Fitting a minibinder to serine O-acetyltransferase

The surface that this binder covered on serine O-acetyltransferase, from Pseudomonadota, had three parts: a helical face mixing nonpolar and charged side chains, a loop containing a proline, and the exposed edge of a strand. The 71-residue minibinder laid its own strand along that edge and set its three helices against the rest. All structures and binding effects described here were computed, not measured.

Target sequence: MLTINSLDTCSRQELEAYASLIGNRGKLLSGAEIHPRSEIGRRFILDHGWGVVIGETSVIGDDCYMLGGVTLGAAGIAGNSSVKRHPTLGDRVQIGAFARIFGNIHIGNDVFIGTHCCVTYSIASGSIVTLRSETQVVRDGVTPHASDRTA

Starting binder: MHFKKRIILDSQDPKAEKIAKKIAKEFVKKVKDSEDSIEKVEEILEKHAKKHGIDEAYLVFQLAKYILKNQ

Folding the sequences together gives this model.
Amino acid sequence: MLTINSLDTCSRQELEAYASLIGNRGKLLSGAEIHPRSEIGRRFILDHGWGVVIGETSVIGDDCYMLGGVTLGAAGIAGNSSVKRHPTLGDRVQIGAFARIFGNIHIGNDVFIGTHCCVTYSIASGSIVTLRSETQVVRDGVTPHASDRTA
Amino acid sequence: MHFKKRIILDSQDPKAEKIAKKIAKEFVKKVKDSEDSIEKVEEILEKHAKKHGIDEAYLVFQLAKYILKNQ
């Protein structure tokens, strides 16, 4: 039996070009950049996933949930090697919108990471990570003059 | 064009991987040396997503993973 359409007949550059063309389609369909070498467990839910970036060496366990705008990134920017440099998530991790998780760190099972959190160190299983915001400052749109301050 | 609100992914899906393997063979045959490579990629992905009743973005993920796995 002949395998006439085998990828084995393609150069490395050709395979990279094909993956790029296919990846561009995925970005248009989903709004997310998910590196195909990332390891993603079963039933991973990407919900409202525009703006998500999942880097090449990321590992995501089973039953994880991720909202949009989340980044699983490396600690450095340019010049990264192929070495493990992106986060590893355990099972049942929930990640709120626009959270940023950087580096070769471990997020334990059953962790919740809240909206806008920036996480750069490993988080123990069962933890809840939130960005503390106690109040909003609501000001009158008309700023009093100096004379008003003596009242 | 409209965006999907929810996509379910699984990088270890033997059924989807089998589909991706078939598409990769067709992709190489039809896209290699084609002047219309972008349109051919779109046509192949849309056709197979419809044929197999699977989400196209999921199919994209599985196909790209399969292609790079065989480097």

Each trial made substitutions in the parent sequence, meaning the best binder so far, and was compared with it.

Trial 1. For this binder, K5R with F61Y was predicted to be binding-neutral. Binder R5 kept the lysine's packing and backbone hydrogen bond with target H48. Binder Y61 lay against target I34, P36 and I40, as the phenylalanine had, and added a hydrogen bond to the backbone of target S38. These conservative changes brought no clear advantage, so the starting design remained the parent sequence.

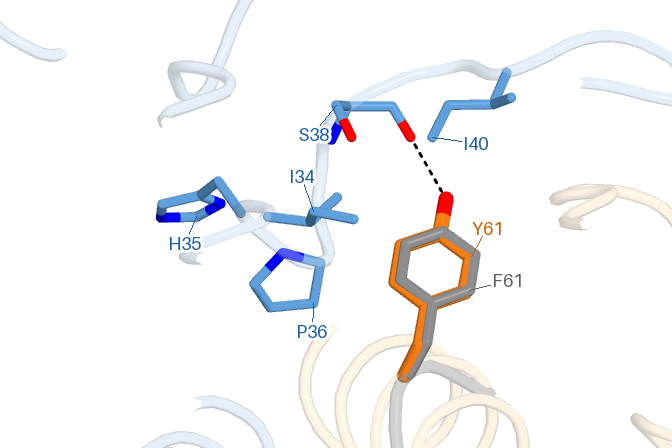
Binder F61Y beside target I34, P36, S38 and I40, with the old side chain in gray, the new one in orange and target residues in blue. Dashes in these pictures mark polar contacts in a single prediction; some don't hold up in repeat predictions, and the text doesn't count them.

Trial 2. The modelled interaction between the target and the R6F, V60W, Y66L variant suffered. Binder R6 had formed a salt bridge with target D47, binder V60 had nestled against target I22, R25 and G26, and binder Y66 had touched target L7. Tryptophan may have been too bulky for the valine's place, but the variant could not be positioned reliably, leaving the cause open.

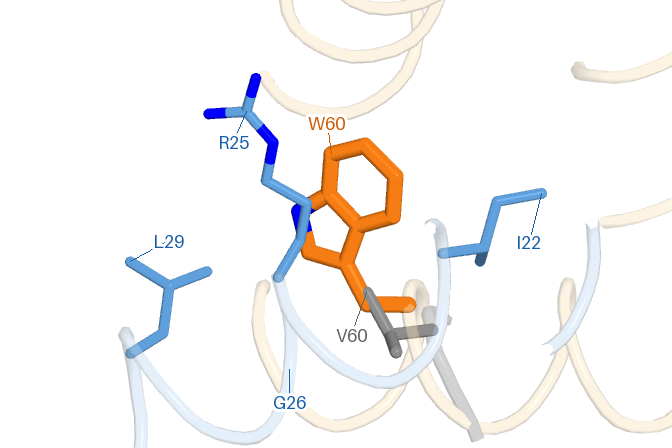
Binder V60W with target I22, R25, G26 and L29.

Trial 3. With K5H, D10Q and S11V, interaction with the target was predicted to be disfavoured. In the parent sequence, these positions contacted target H48, R42 and I40, respectively. Valine lacks the hydroxyl that serine can offer to a target backbone, a possible cost, though no dependable arrangement of the complex emerged to confirm it.

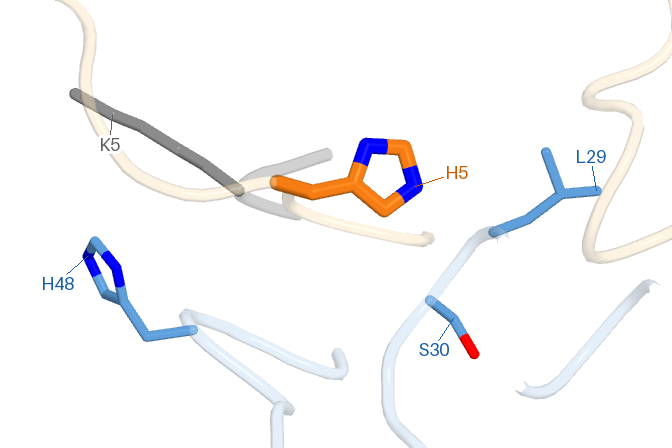
Binder K5H near target L29, S30 and H48.

Trial 4. Per the model, I8N, F27Y and F61Q probably impaired recognition of the target. Binder I8 had rested on target R43, binder F27 on target Y18 and I22, and binder F61 on target I34, P36 and I40. Each substitution made a nonpolar side chain more polar, which plausibly weakened packing, but the variant's placement was too uncertain to read new contacts.

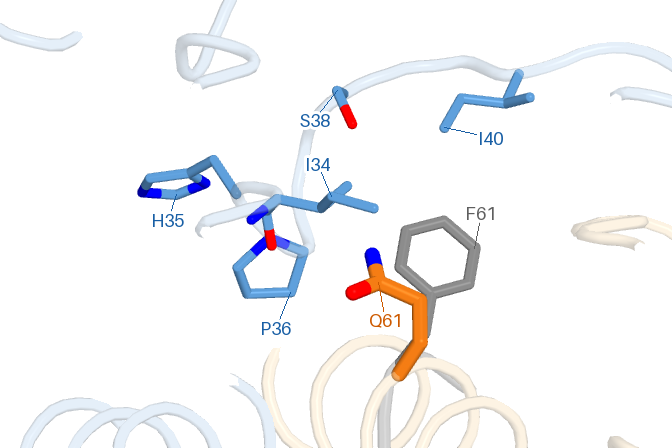
Binder F61Q beside target I34, P36 and I40.

Trial 5. As a result of R6E, L9M and V28L, predicted affinity was neither gained nor lost. Binder E6 replaced the salt bridge to target D47 with an approach between like charges. Binder M9 preserved the leucine's contacts with target I40 and F44, while binder L28 reached target S6, L7 and Y18 instead of C10. Either the salt bridge mattered little or the new packing offset its loss. The parent sequence stayed unchanged.

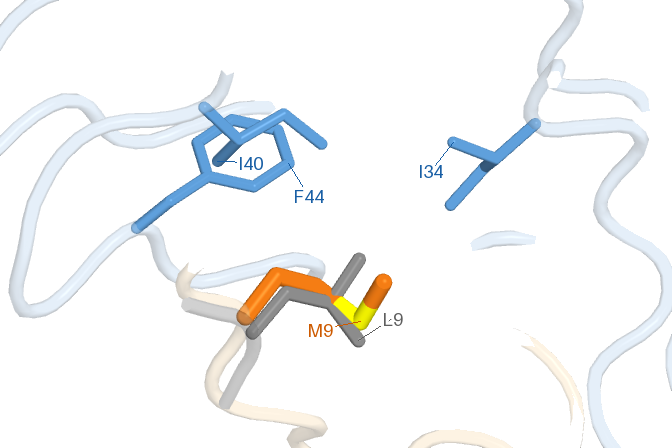
Binder L9M with target I34, I40 and F44.

Trial 6. For this binder, K5G with K65H helped predicted binding. Binder G5 gave up packing against target H48 but kept the backbone hydrogen bond. Binder H65, like the lysine, lay on target P36 and bonded to the backbone of target P36 and S38. Nearby, binder L9 gained a backbone bond with target R43 and binder Q12 met target R42, while some contacts with target I40 and W50 disappeared. These exchanges did not single out either substitution, and both entered the parent sequence.

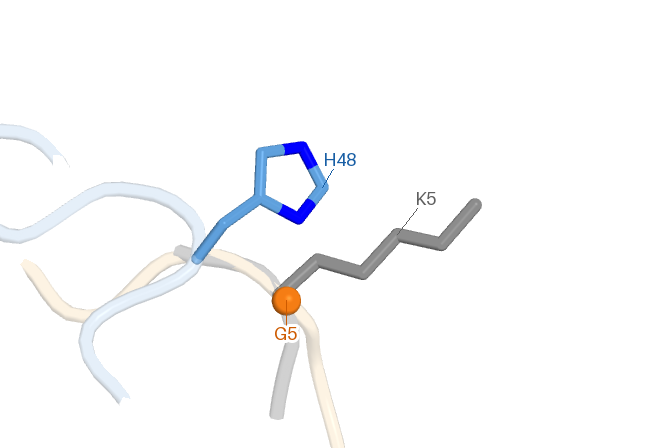
Binder K5G next to target H48.

Trial 7. The computed interaction between the target and the L9I, V28A variant was essentially unaffected. Binder I9 retained the backbone bonds to target R43 and F44 and the packing on F44, suggesting that a similar nonpolar side chain could serve here. The smaller binder A28 still touched target S6 but no longer L7. Neither substitution was kept.

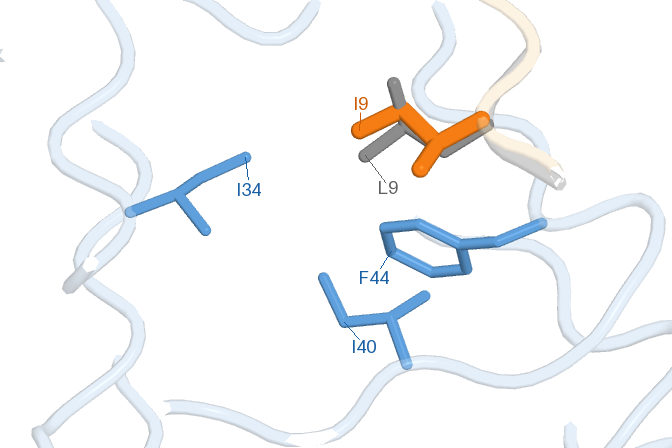
Binder L9I among target I34, I40 and F44.

Trial 8. With I7V, A64M and Q71A, interaction with the target was predicted to be strongly favoured. Binder A64 had touched only target P36, whereas the long, flexible methionine also reached target A19, G23 and I34, apparently filling space between helix and loop. The strand pairing shifted too: binder R6 took over the backbone bond to target L46 from position 7 and lost its salt bridge, binder V7 settled on target R43, and binder I8 paired with target F44. Binder A71 stayed against target L15 but lost the glutamine's hydrogen bond to target R12. The credit could not be divided, and all three substitutions joined the parent sequence.

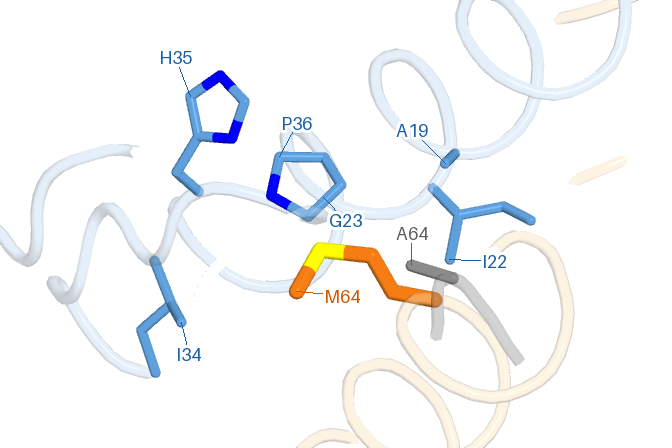
Binder A64M with target A19, I22, G23, I34 and P36.

Trial 9. Per the model, S11I with Q12E probably impaired recognition severely. Binder S11 had hydrogen-bonded to the backbone of target G41 and R42, but isoleucine merely leaned on target I40. Binder E12 remained against target R42 without forming a salt bridge, and binder D10 lost its bond to the backbone of target R43. Disrupted hydrogen bonding along this loop was a likely cost.

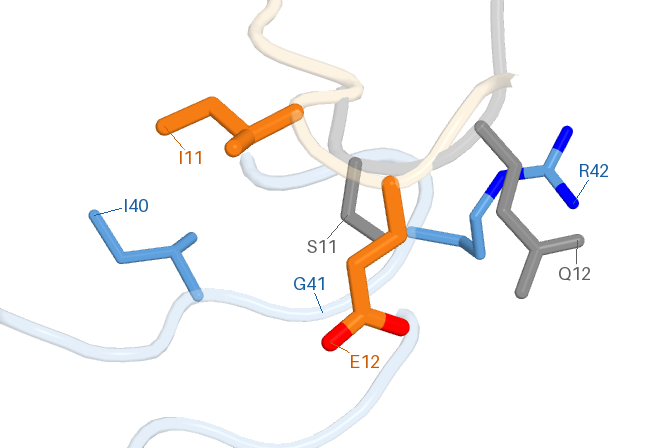
Binder S11I and Q12E beside target I40, G41 and R42.

Trial 10. As a result of R6A, D10A and K32N, much predicted affinity was lost. Binder D10 and K32 had formed salt bridges with target R42 and E14, respectively. Binder A10 only grazed the target loop, and binder N32 hydrogen-bonded to target Y18 instead. The binder shifted and its strand slipped back to the earlier pairing, leaving binder A6 against target D47. Both the missing charge pairs and the slip may have contributed.

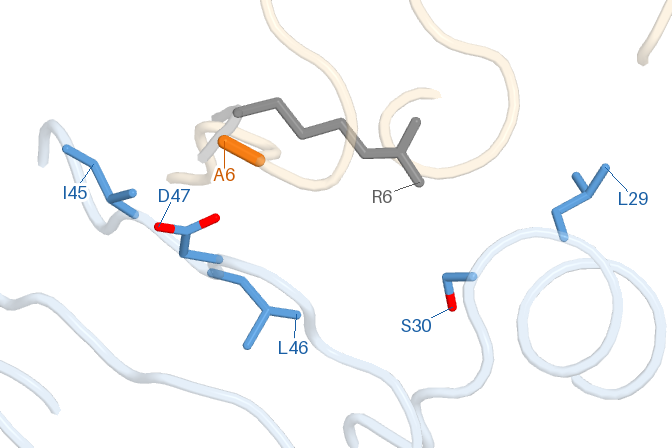
Binder R6A near target I45, L46 and D47.

Trial 11. For this binder, V7I with L68F greatly hindered predicted binding. Binder I7 reclaimed the backbone bond to target L46, and binder I8 lost target F44, undoing the newer strand pairing. Binder L68 had fitted against target L15, E16, A19 and P36; phenylalanine kept the last two but traded the others for target Y18 and I22. Either rearrangement could have been responsible.

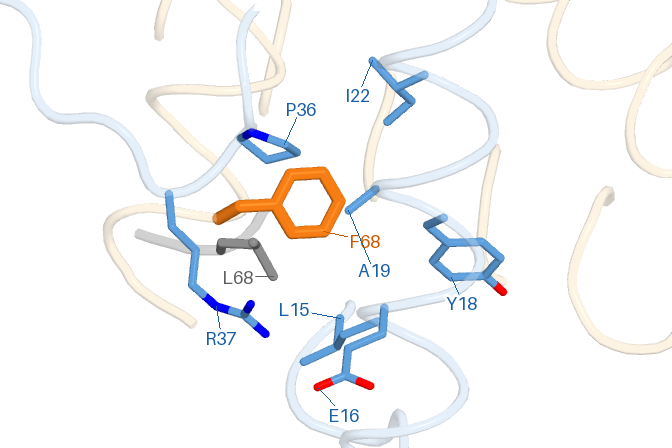
Binder L68F among target L15, E16, Y18, A19, I22 and P36.

Trial 12. The modelled interaction between the target and the S11D, L68Q variant suffered. Binder D11 held the backbone bond to target G41 but lost the serine's bond to target R42. Binder Q68 contacted target P36 and R37, leaving L15, E16 and A19. A polar amide was probably a poorer match than leucine for that helical patch.

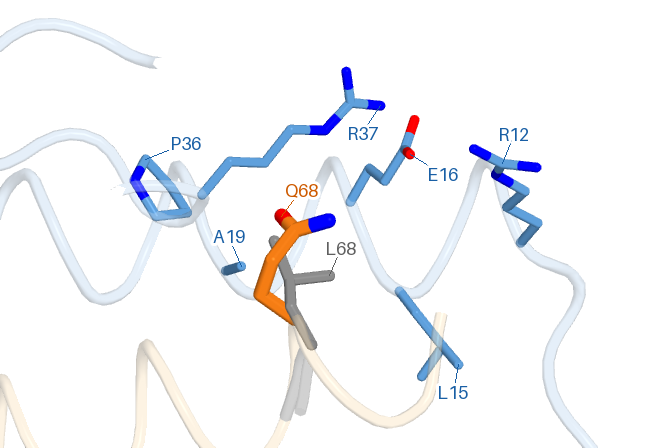
Binder L68Q with target L15, E16, A19, P36 and R37.

Trial 13. With I8V, L68D and N70P, interaction with the target was predicted to be strongly disfavoured. Binder V8 preserved the isoleucine's contacts. Binder D68 gained a salt bridge to target R37, but left target L15 and brought its negative charge close to target E16. Binder position 70 hardly met the target before or after, though proline might have unsettled the end of its helix.

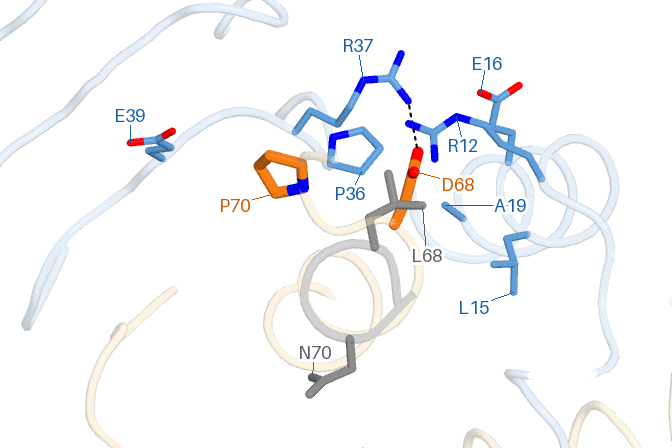
Binder L68D and N70P near target L15, E16, A19, P36 and R37.

Trial 14. Per the model, L9K with S11Y probably did great harm to recognition. Binder L9 had packed against target I40 and paired with the backbone of target F44, while binder S11 had bonded to target G41 and R42. Both replacements made only glancing contact. A charge at a nonpolar site and a large ring in a close-fitting loop were each plausible causes.

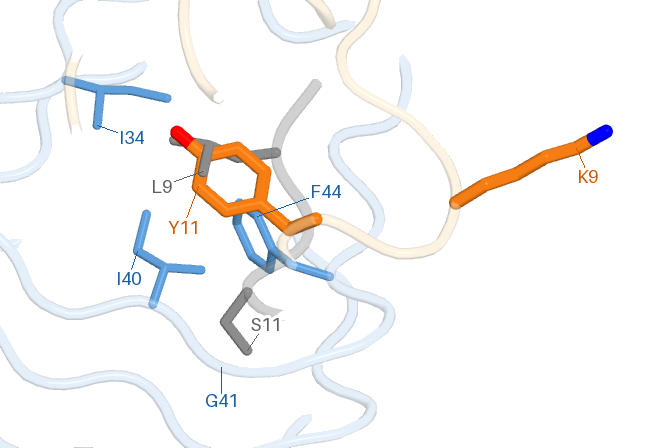
Binder L9K and S11Y with target I34, I40, G41 and F44, the old binder laid onto the new pose.

Trial 15. As a result of A24Y, K25N and H65L, predicted affinity fell sharply. Binder Y24 met target L15 instead of L7, and binder position 25 lost its bond to target S6. Binder H65 had contacted target P36 and I40 and hydrogen-bonded to target S38; leucine, whose side chain cannot form such bonds, only brushed P36. The whole binder also moved, so the damage may have extended beyond these sites.

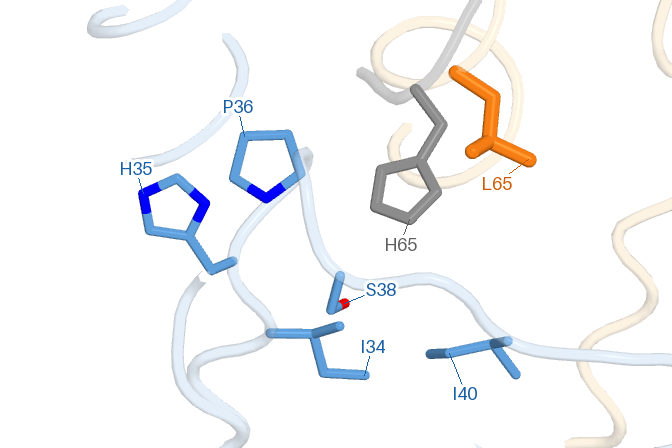
Binder H65L beside target P36, S38 and I40.

Trial 16. For this binder, M1I with S37L was computed to be binding-neutral. Both original residues had only skimmed the target. Binder I1 now rested on target Q94 and binder L37 on target L21, but this extra packing at the margins seemed to add little. The parent sequence was retained.

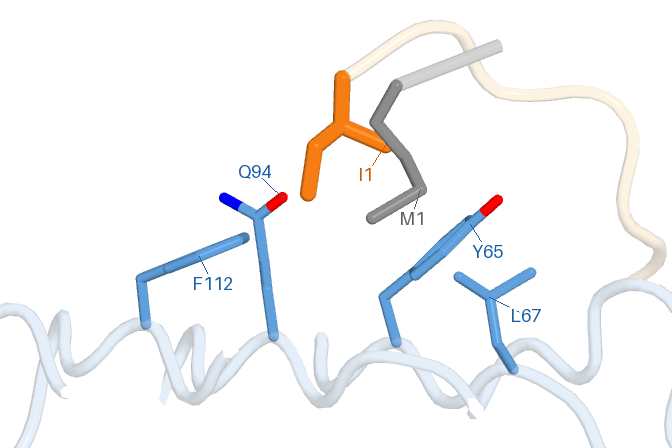
Binder M1I near target Y65, L67, Q94 and F112.

Trial 17. The predicted interaction between the target and the I8V, D10K, L68S variant suffered badly. Binder K10 put a positive charge where aspartate had paired with target R42, and made no lasting contact. Binder V8 and S11 also loosened their hold, perhaps because the target's arginines repelled the lysine. Binder S68 bonded to the backbone of target P36 but no longer reached the target helix.

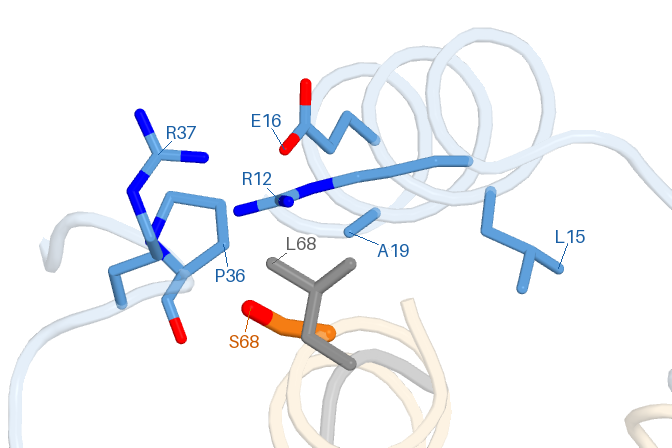
Binder L68S with target L15, E16, A19 and P36.

Trial 18. With L9W, E46N and A57W, interaction with the target was expected to be heavily disfavoured. Binder W9 added hydrogen bonds to the target backbone, and binder W57 contacted target S30 and L46 in place of L29. Binder position 46 had no stable contact either way. Meanwhile, binder V60, F61 and M64 lost contact with target R25, G26 and A19, respectively, suggesting that the bulky rings disturbed the seating of the binder's third helix.

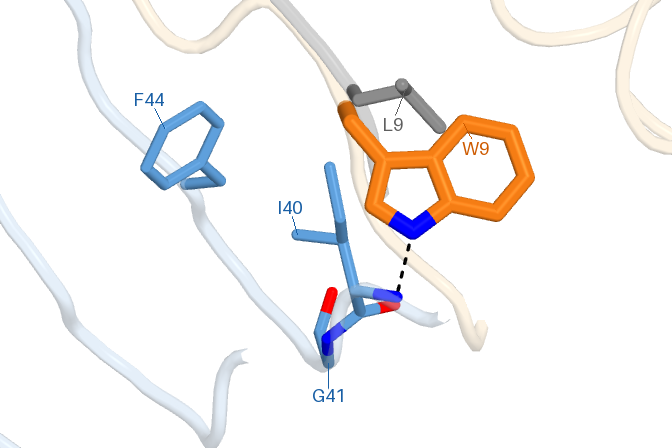
Binder L9W against target I40, G41 and F44.

Trial 19. Per the model, Q12P, E56D and N70D probably impaired recognition by a wide margin. Binder D56 still touched target L29 but lost the glutamate's salt bridge to target R25, presumably because aspartate is shorter. Binder P12 met target R43 instead of R42, and binder D70 made no persistent contact. Binder R6 and I8 also lost their backbone pairing with the target, so the salt bridge may have been only part of the cost.

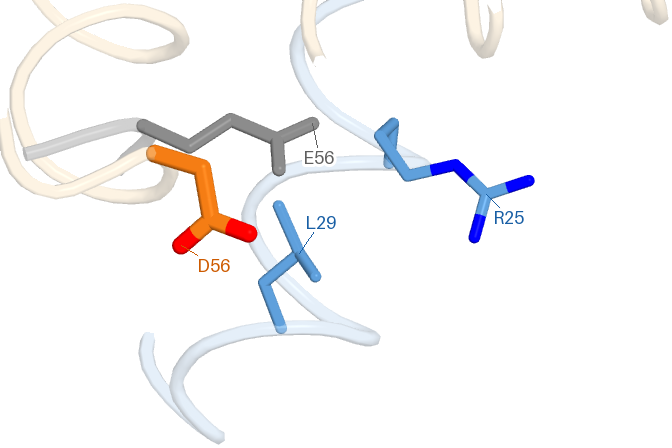
Binder E56D with target R25 and L29.

The best design overall came from trial 8. It carried K5G, I7V, A64M, K65H and Q71A, had a confidently modelled interface, and was predicted to bind far better than the starting binder.

Final binder: MHFKGRVILDSQDPKAEKIAKKIAKEFVKKVKDSEDSIEKVEEILEKHAKKHGIDEAYLVFQLMHYILKNA

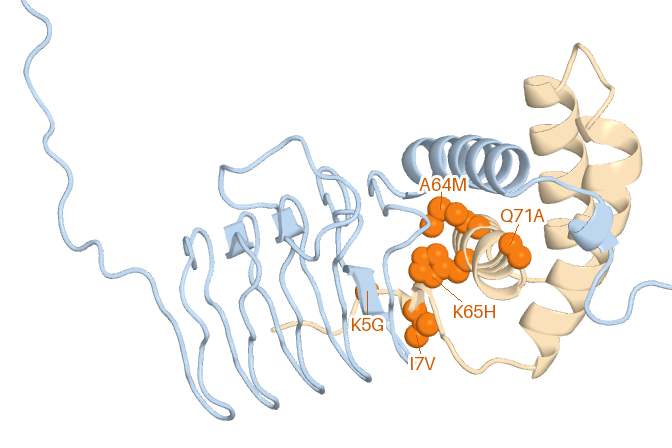
The whole final complex, with the target in pale blue, the binder in pale orange and side chains that differ from the start as orange spheres.

Against the target's helical face and adjoining loop, the predictions favoured a closely fitted, largely nonpolar third helix. Binder V60, F61 and L63 covered the area around target I22 and G26, binder M64 reached between target A19 and I34, and binder L68 spanned target L15 to P36. Polar partners bordered this patch: binder H65 for target S38, binder E42 and E56 for target R25, and binder K32 for target E14.

Along the target's strand, the predictions favoured binder R6 pairing with target L46 and binder I8 with target F44, an arrangement seen with valine at binder position 7. They also favoured a medium-sized nonpolar side chain at binder position 9, aspartate at 10 facing target R42, and a small, hydrogen-bonding serine at 11.

Because substitutions always came in groups, the things to avoid remain inferences. The predictions went against binders with aromatic or polar replacements for L68, lysine or tryptophan at 9, tryptophan at 57 or 60, larger residues at 11, or no negative charge at 10. They favoured side chains that filled the available space while leaving the strand paired and the salt bridges within reach.